User: The target is a RelE/ParE family toxin from a type II toxin-antitoxin system of Methanosarcinales: MSFDVLVLPELFDRIPSELKQHIKSAIKELNDPFPGSGGNKKEIKGAGKVSYRLRVGNFRIFYNVDKDEKKVYVFDILTAEQAHKKYGRL

The starting antibody Fv is: VH: EVQLVESGGGLVQPGGSLRLSCAASGFTFSDYWMNWVRQAPGKGLEWVGQIGYWLNDYTTHYAESVKGRFTISRDDSKNSLYLQMNSLKTEDTAVYYCARLNFGRTISIDYWGQGTTVTVSS VL: DIVMTQTPLSLSVTPGQPASISCKSSQSVLFGDRGSALNWVLQKPGQSPQRLIYEASNRASGVPDRFSGSGSGTDFTLKISRVEAEDVGVYYCMQSLRLPTFGQGTKLEIK

Predicted complex (target, then binder):
Amino acid sequence: MSFDVLVLPELFDRIPSELKQHIKSAIKELNDPFPGSGGNKKEIKGAGKVSYRLRVGNFRIFYNVDKDEKKVYVFDILTAEQAHKKYGRL
Amino acid sequence: EVQLVESGGGLVQPGGSLRLSCAASGFTFSDYWMNWVRQAPGKGLEWVGQIGYWLNDYTTHYAESVKGRFTISRDDSKNSLYLQMNSLKTEDTAVYYCARLNFGRTISIDYWGQGTTVTVSS
Amino acid sequence: DIVMTQTPLSLSVTPGQPASISCKSSQSVLFGDRGSALNWVLQKPGQSPQRLIYEASNRASGVPDRFSGSGSGTDFTLKISRVEAEDVGVYYCMQSLRLPTFGQGTKLEIK
């Protein structure tokens, strides 16, 4: 039940260099993308679609899951503050 | 500038083996999935296979026509993609292209190499 | 596998006239609400393939605005508003939502 993880290439350029390894390691855990007992993965409902969020310290990593192809698509990496401004009230 | 340069093509007999290389430059190679695509003489494009990156533990996928005979690998420290071809058949004769997969808003192949020619003939 | 079907397989066009190529996929290639993972690739004579259109309608860098793509889901069209001599080659649609697959190609020639 291992999912392939893809990240928009430009998102790696946004991560501070001292945090890059930590964030990349956390993203690798999205090979198991669904929320579990750990609480760092959460389903985020929007207008007619389902997205997910992975919490990594002060960062929020947003992704979609294609269950049929077993793929995870990371489309945003934001600080908690940026995430509230961009996706806050649904 | 993004560049992909294939090498290692040549003439080989049926049942033989050949190893192709693709040298990448102008981008962070380790951040991209990579593909092999081939084109038989006078024919269309045929996807051969792909390899993920470190996030995917370098998982590979292959077209049914090459499964079990071809192996894709990469060396991120050398910015290089490889195709090991075993048990070659005459229908494997083609120009082989290295191609980069880009995940933008959707997914696309955005850059192609110049190709290397493999001829499988008795 | 998602089968990509192009029509026509061959076009012969007078310079300055429009051209249109249809591509149909056997399954939807929509990636949620992010758009279609549908690409157009041009292979000019003696050259390697190069990306022309991605996400069904976005022109790749350096592609003239006489090229336009449209469609969503399963039905797609590439249009050239005014064909020029440099447009000669084989046009492929391909999907990249799943394991990549290509259409048969459409050969464009000048009358």
């Amino acid at each position: 039940m291992s999912f392939d993880v893809l990240v928009l290439p430009e998102l790696f350029d946004r991560i501070p260099s001292e945090l890059k390894q930590h964030i990349k390691s956390a993203i690798k855990e999205l090979n198991d993308p669904f929320p579990g007992s750990g609480g760092n993965k959460k389903e985020i409902k929007g207008a007619g679609k389902v997205s997910y969020r992975l919490r990594v310290g002060n960062f929020r990593i947003f992704y979609n899951v294609d269950k049929d192809e077993k793929k995870v698509y990371v489309f945003d990496i934001l600080t908690a503050e940026q995430a509230h401004k961009k996706y806050g009230r649904l | 500038e993004v560049q992909l340069v294939e090498s290692g093509g040549g003439l080989v007999q049926p049942g033989g083996s050949l190893r192709l290389s693709c040298a990448a430059s102008g981008f962070t190679f380790s951040d991209y999935w990579m593909n092999w695509v081939r084109q038989a003489p006078g024919k269309g494009l045929e996807w051969v296979g792909q390899i993920g990156y470190w996030l995917n533990d370098y998982t590979t996928h292959y077209a049914e026509s090459v499964k079990g005979r071809f192996t894709i690998s990469r060396d991120d420290s050398k910015n290089s993609l490889y195709l090991q071809m075993n048990s070659l058949k005459t229908e494997d004769t083609a120009v082989y292209y290295c191609a980069r997969l880009n995940f933008g808003r959707t997914i696309s192949i955005d850059y192609w190499g110049q190709g290397t020619t493999v001829t499988v003939s008795s | 596998d998602i089968v990509m079907t192009q029509t026509p397989l061959s076009l012969s066009v007078t310079p300055g006239q429009p051209a249109s190529i249809s591509c149909k996929s056997s399954q939807s290639v929509l990636f949620g609400d992010r758009g279609s993972a549908l690409n157009w690739v041009l292979q000019k004579p003696g050259q390697s393939p190069q990306r022309l259109i991605y996400e069904a309608s976005n022109r790749a860098s350096g592609v003239p605005d006489r090229f336009s793509g449209s469609g969503s889901g399963t039905d797609f069209t590439l249009k050239i508003s005014r064909v020029e001599a440099e447009d000669v080659g084989v046009y492929y649609c391909m999907q990249s939502l799943r394991l990549p697959t290509f259409g048969q190609g459409t050969k464009l020639e000048i009358k």

Where do they meet?

Model: The heavy chain covers the target's D4 to V7 strand and helical residues including F12, K24 and K28, while the light chain reaches K49, D66, E69 and Y73. Antibody residues carry H: or L:, target residues have no prefix, and numbering is sequential along each chain. The structures, and each swap's effect on binding, are computed rather than measured.

User: What does H:W54F do?

Model: It is predicted to boost binding, so this design becomes the parent, the basis for further swaps. Tryptophan rests against K24, whereas phenylalanine reaches both K24 and K28, perhaps fitting their hydrocarbon stems better. Elsewhere, H:N56 gains a hydrogen bond to D4, and H:F103 loses contact with V7, L8 and Y73.

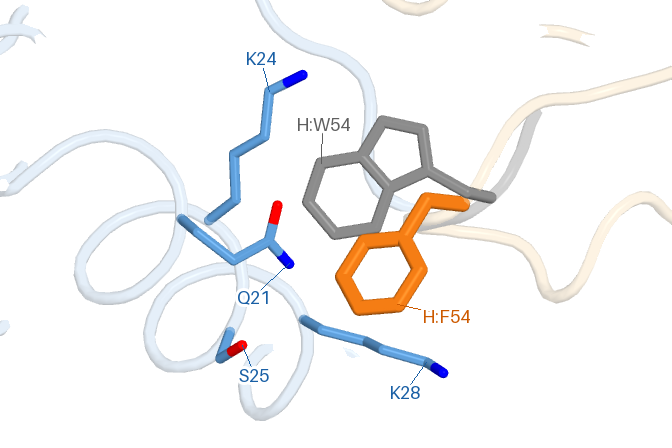
H:W54F is shown with the old side chain gray, the new one orange, and target Q21, K24, S25 and K28 blue. These views use one predicted model apiece and draw its polar contacts as dashes; some don't hold up in repeat predictions, and the text doesn't count them.

User: And H:T28Q, in CDR-H1?

Model: It is predicted to be harmless but no help, so the parent stays. Threonine only grazes K20, and glutamine finds no lasting partner.

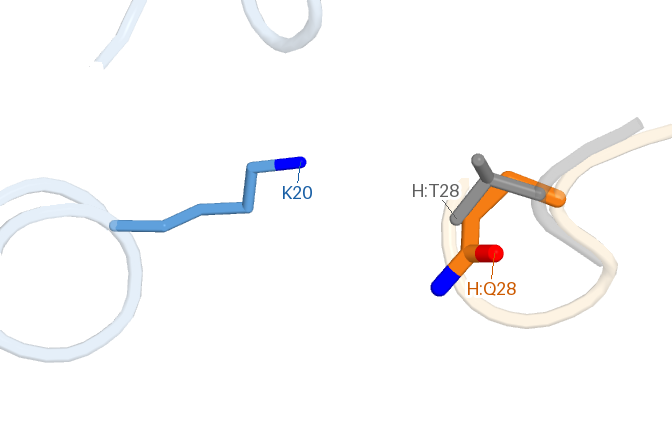
H:T28Q is shown beside target K20.

User: What about L:L97K, in CDR-L3?

Model: It is predicted to boost binding greatly, and this design is the new parent. Leucine hardly reaches K71, while lysine lies against E69. A positive charge plausibly suits that acidic neighbor, although no salt bridge appears in this model.

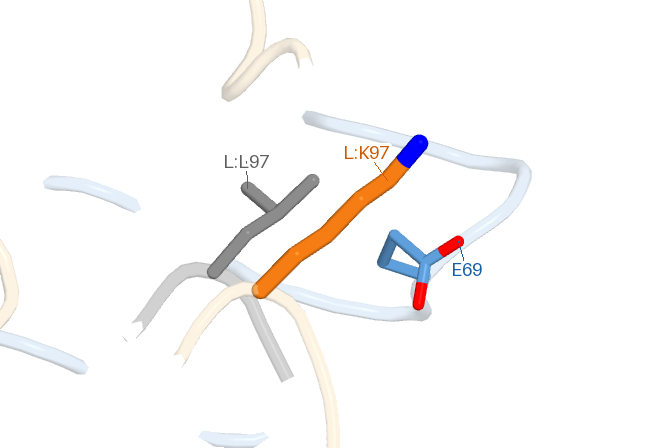
L:L97K is shown beside target E69.

User: How does H:F54T fare?

Model: It is predicted to diminish binding sharply. The parent's ring lies across K24, S25 and K28, but threonine merely brushes K28. It is probably too small to cover this face of the helix.

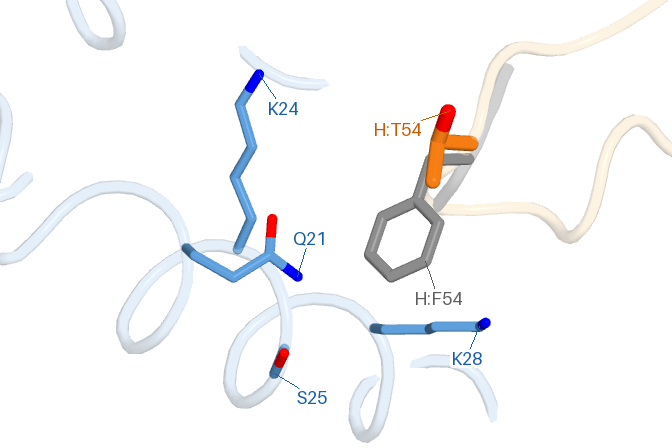
H:F54T is shown with target Q21, K24, S25 and K28.

User: And H:L55Y, next door in CDR-H2?

Model: It is predicted to be harmful. Both side chains touch V5, V7, K24, I27 and K28, so those contacts don't explain it. The largely greasy patch between strand and helix may suit leucine better than a bulkier, polar-tipped ring.

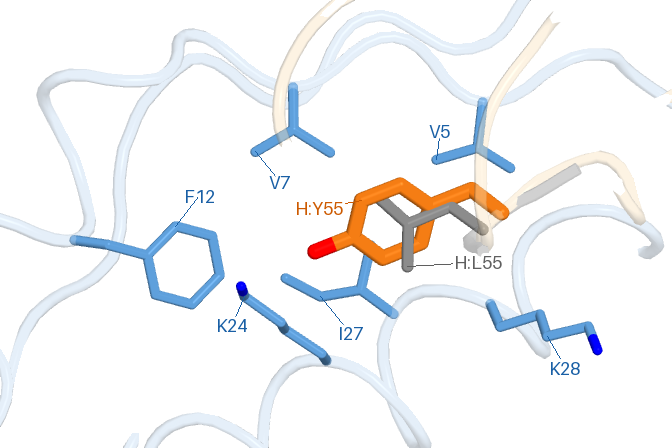
H:L55Y is shown among target V5, V7, F12, K24, I27 and K28.

User: What happens with H:D31S, in CDR-H1?

Model: A large drop in binding is predicted. In the parent, aspartate sits against F12 and forms salt bridges with K20 and K24. Serine trades these for contact with P9, suggesting that negative charge matters beside those lysines.

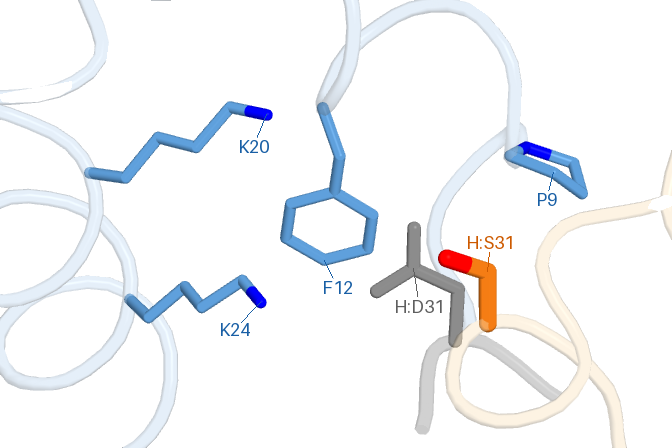
H:D31S is shown with target P9, F12, K20 and K24.

User: What about H:Y53W?

Model: This swap is predicted to diminish binding. Tyrosine hydrogen-bonds to the backbone of V5 and V7, while tryptophan instead leans on V7, F12 and K24. The added packing apparently fails to repay the lost bonds.

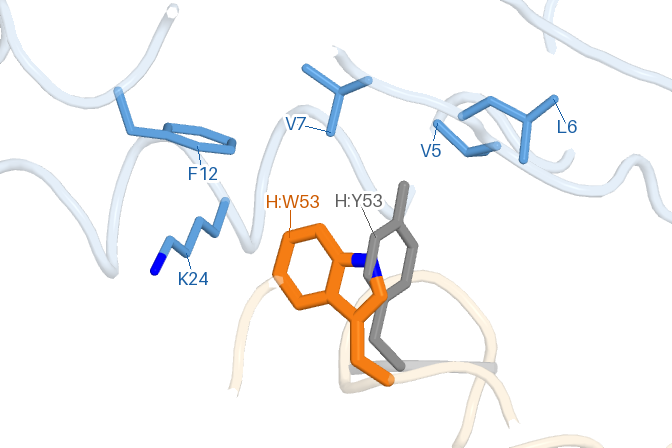
H:Y53W is shown with target V5, L6, V7, F12 and K24.

User: And H:Y53F?

Model: It is predicted to be very harmful. Phenylalanine lacks only the hydroxyl, yet loses the bonds to V5 and V7 and keeps no stable target contact. That points to the hydroxyl as an anchor on the strand.

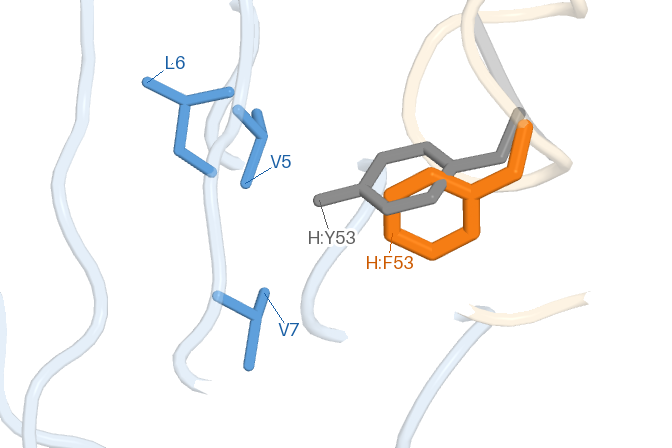
H:Y53F is shown beside target V5, L6 and V7.

User: What does H:F103Y do in CDR-H3?

Model: It is predicted to be harmful. Either ring rests on L6, so the direct contact offers no explanation. H:N56 loses its hydrogen bond to D4, though that need not be the cause.

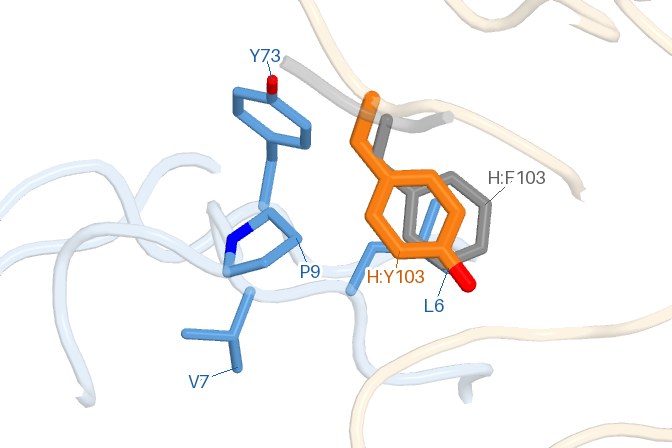
H:F103Y is shown with target L6, V7, P9 and Y73.

User: How about H:N56D?

Model: It is predicted to diminish binding greatly. Asparagine touches D4 and hydrogen-bonds to it. Aspartate bonds to the V5 backbone instead but stays against D4, putting two negative charges close together, where they probably repel.

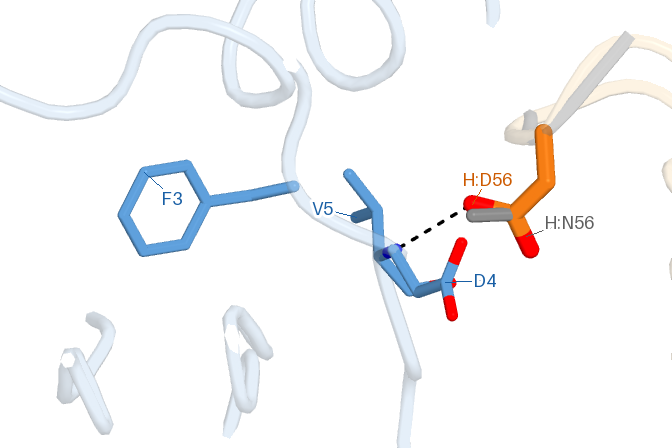
H:N56D is shown beside target F3, D4 and V5.

User: And L:R98A, in CDR-L3?

Model: The swap is predicted to be harmful. Arginine lies against E69 and forms a salt bridge with it, whereas alanine scarcely reaches it. L:K97 picks up a salt bridge to D66, apparently without making up the loss.

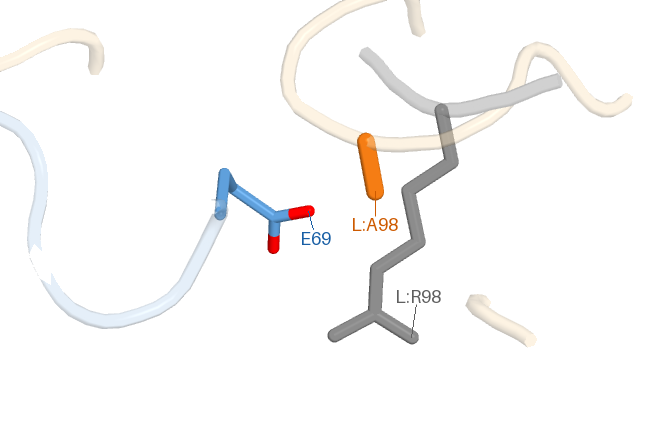
L:R98A is shown beside target E69.

User: What does H:Y53I do?

Model: It is predicted to diminish binding steeply. Isoleucine cannot replace tyrosine's hydrogen bonds to V5 and V7 and makes no persistent contact. As with phenylalanine and tryptophan, hydrophobic bulk seems insufficient here.

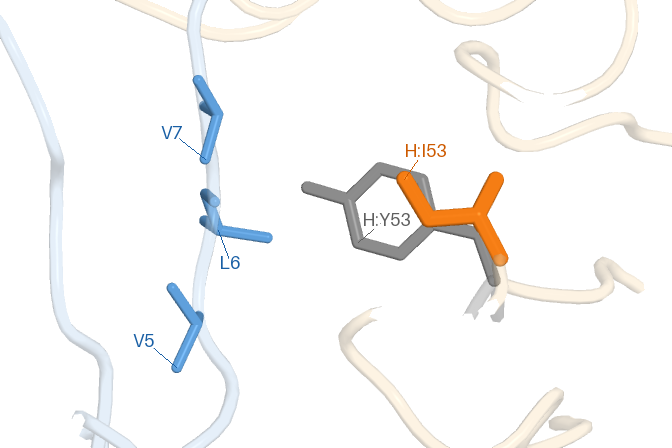
H:Y53I is shown with target V5, L6 and V7.

User: How does L:R98G fare?

Model: It is predicted to diminish binding. Glycine gives up the E69 salt bridge and only skims E69 and K71. L:K97 again pairs with D66, and the resemblance to the alanine design suggests that arginine's reach and charge are what is missed.

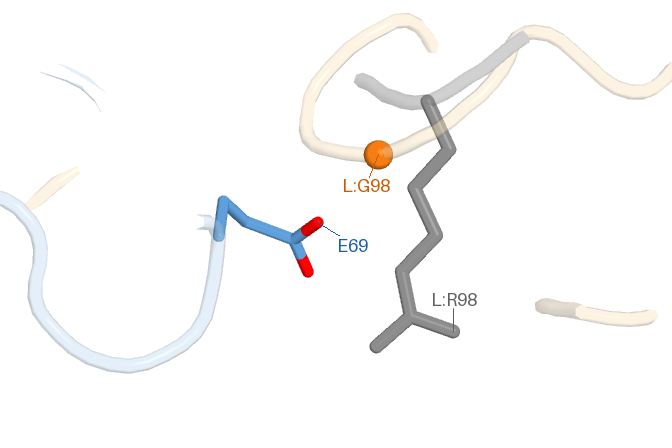
L:R98G is shown beside target E69.

User: What about H:N56Y?

Model: It is predicted to be very harmful. Tyrosine leaves D4 to lie against V5 and bond to its backbone. Meanwhile H:W33 loses D4 and L6, and H:Y53 loses its bond to V5, so the large ring may be displacing its neighbors.

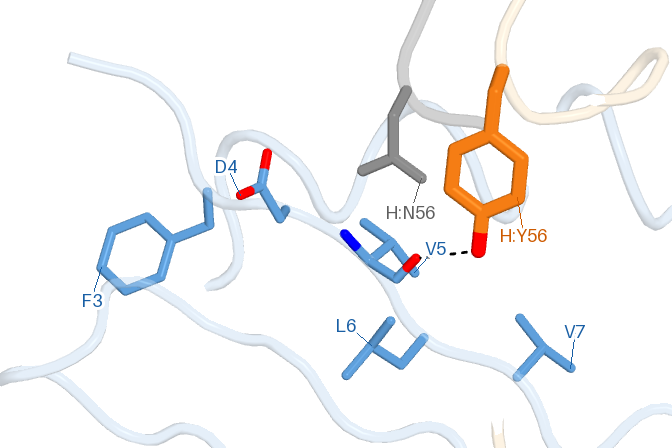
H:N56Y is shown along target F3 through V7.

User: And H:N56T?

Model: This is predicted to diminish binding markedly. Threonine still touches D4 but no longer hydrogen-bonds to it. Together with aspartate and tyrosine, it suggests a preference for asparagine's compact, neutral amide.

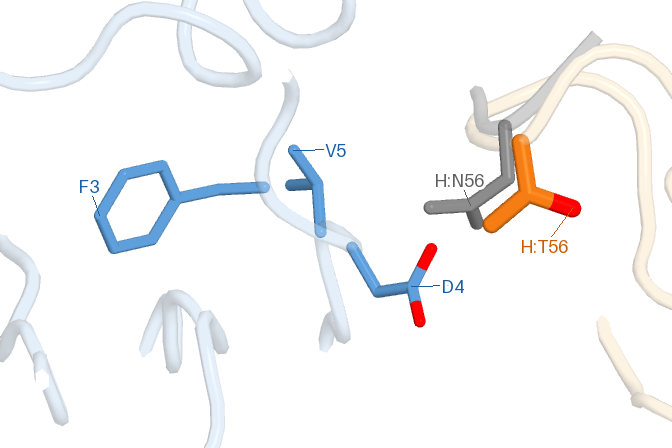
H:N56T is shown beside target F3, D4 and V5.

User: What does H:G52K do?

Model: It is predicted to be helpful, and this design becomes the parent. Glycine has no regular contact with the target, while lysine reaches D4 and forms a salt bridge, the likely source of the gain. H:N56 shifts its hydrogen bond from D4 to the V5 backbone, so its bond to D4 appears dispensable here.

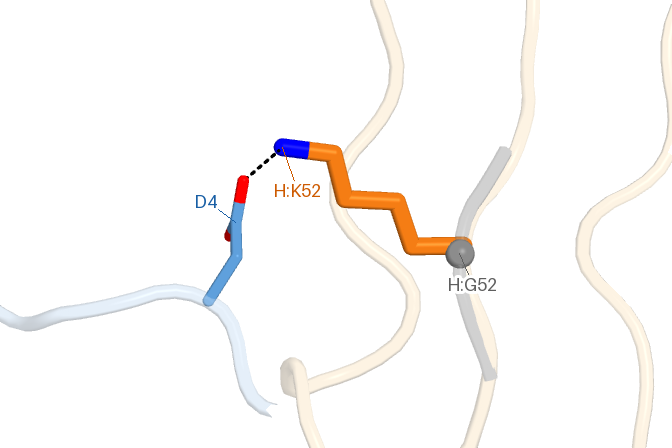
H:G52K is shown beside target D4.

User: Which design is best overall?

Model: The one carrying H:W54F, L:L97K and H:G52K. It is predicted to bind far better than the start, and its interface is modelled with confidence.

Its sequence is: VH: EVQLVESGGGLVQPGGSLRLSCAASGFTFSDYWMNWVRQAPGKGLEWVGQIKYFLNDYTTHYAESVKGRFTISRDDSKNSLYLQMNSLKTEDTAVYYCARLNFGRTISIDYWGQGTTVTVSS VL: DIVMTQTPLSLSVTPGQPASISCKSSQSVLFGDRGSALNWVLQKPGQSPQRLIYEASNRASGVPDRFSGSGSGTDFTLKISRVEAEDVGVYYCMQSKRLPTFGQGTKLEIK

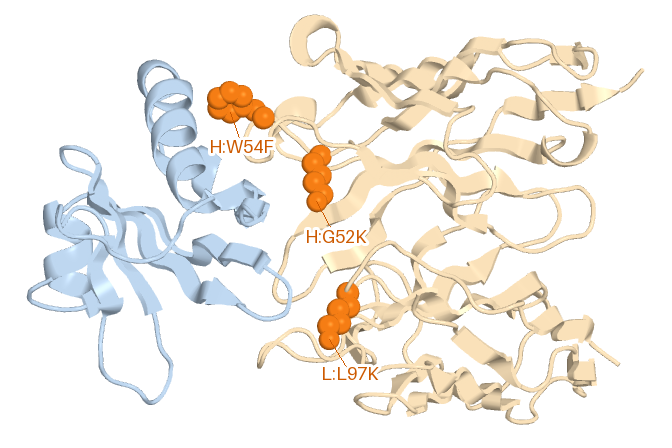
The final complex is shown with the target pale blue, the binder pale orange, and side chains that differ from the start as orange spheres.

User: What does this target want from a binder?

Model: The predictions favor a CDR-H2 that grips both strand and helix. On the strand, that means tyrosine at H:53 and asparagine at H:56 for hydrogen bonds. On the helix, it means phenylalanine at H:54 over K24 and K28, with leucine at H:55 nestled among V5, V7 and I27. In CDR-H3, phenylalanine is preferred to tyrosine at H:103, against L6.

Around that core, they favor complementary charges: aspartate at H:31 for K20 and K24, lysine at H:52 for D4, and lysine at L:97 and arginine at L:98, both of which form salt bridges with E69 in the final model.

They argue against removing the H:Y53 hydroxyl, shrinking H:F54 to threonine, enlarging H:L55 to tyrosine, or stripping the charge from H:D31 or L:R98. At H:56, the acidic, bulky and branched replacements are all strongly disfavored.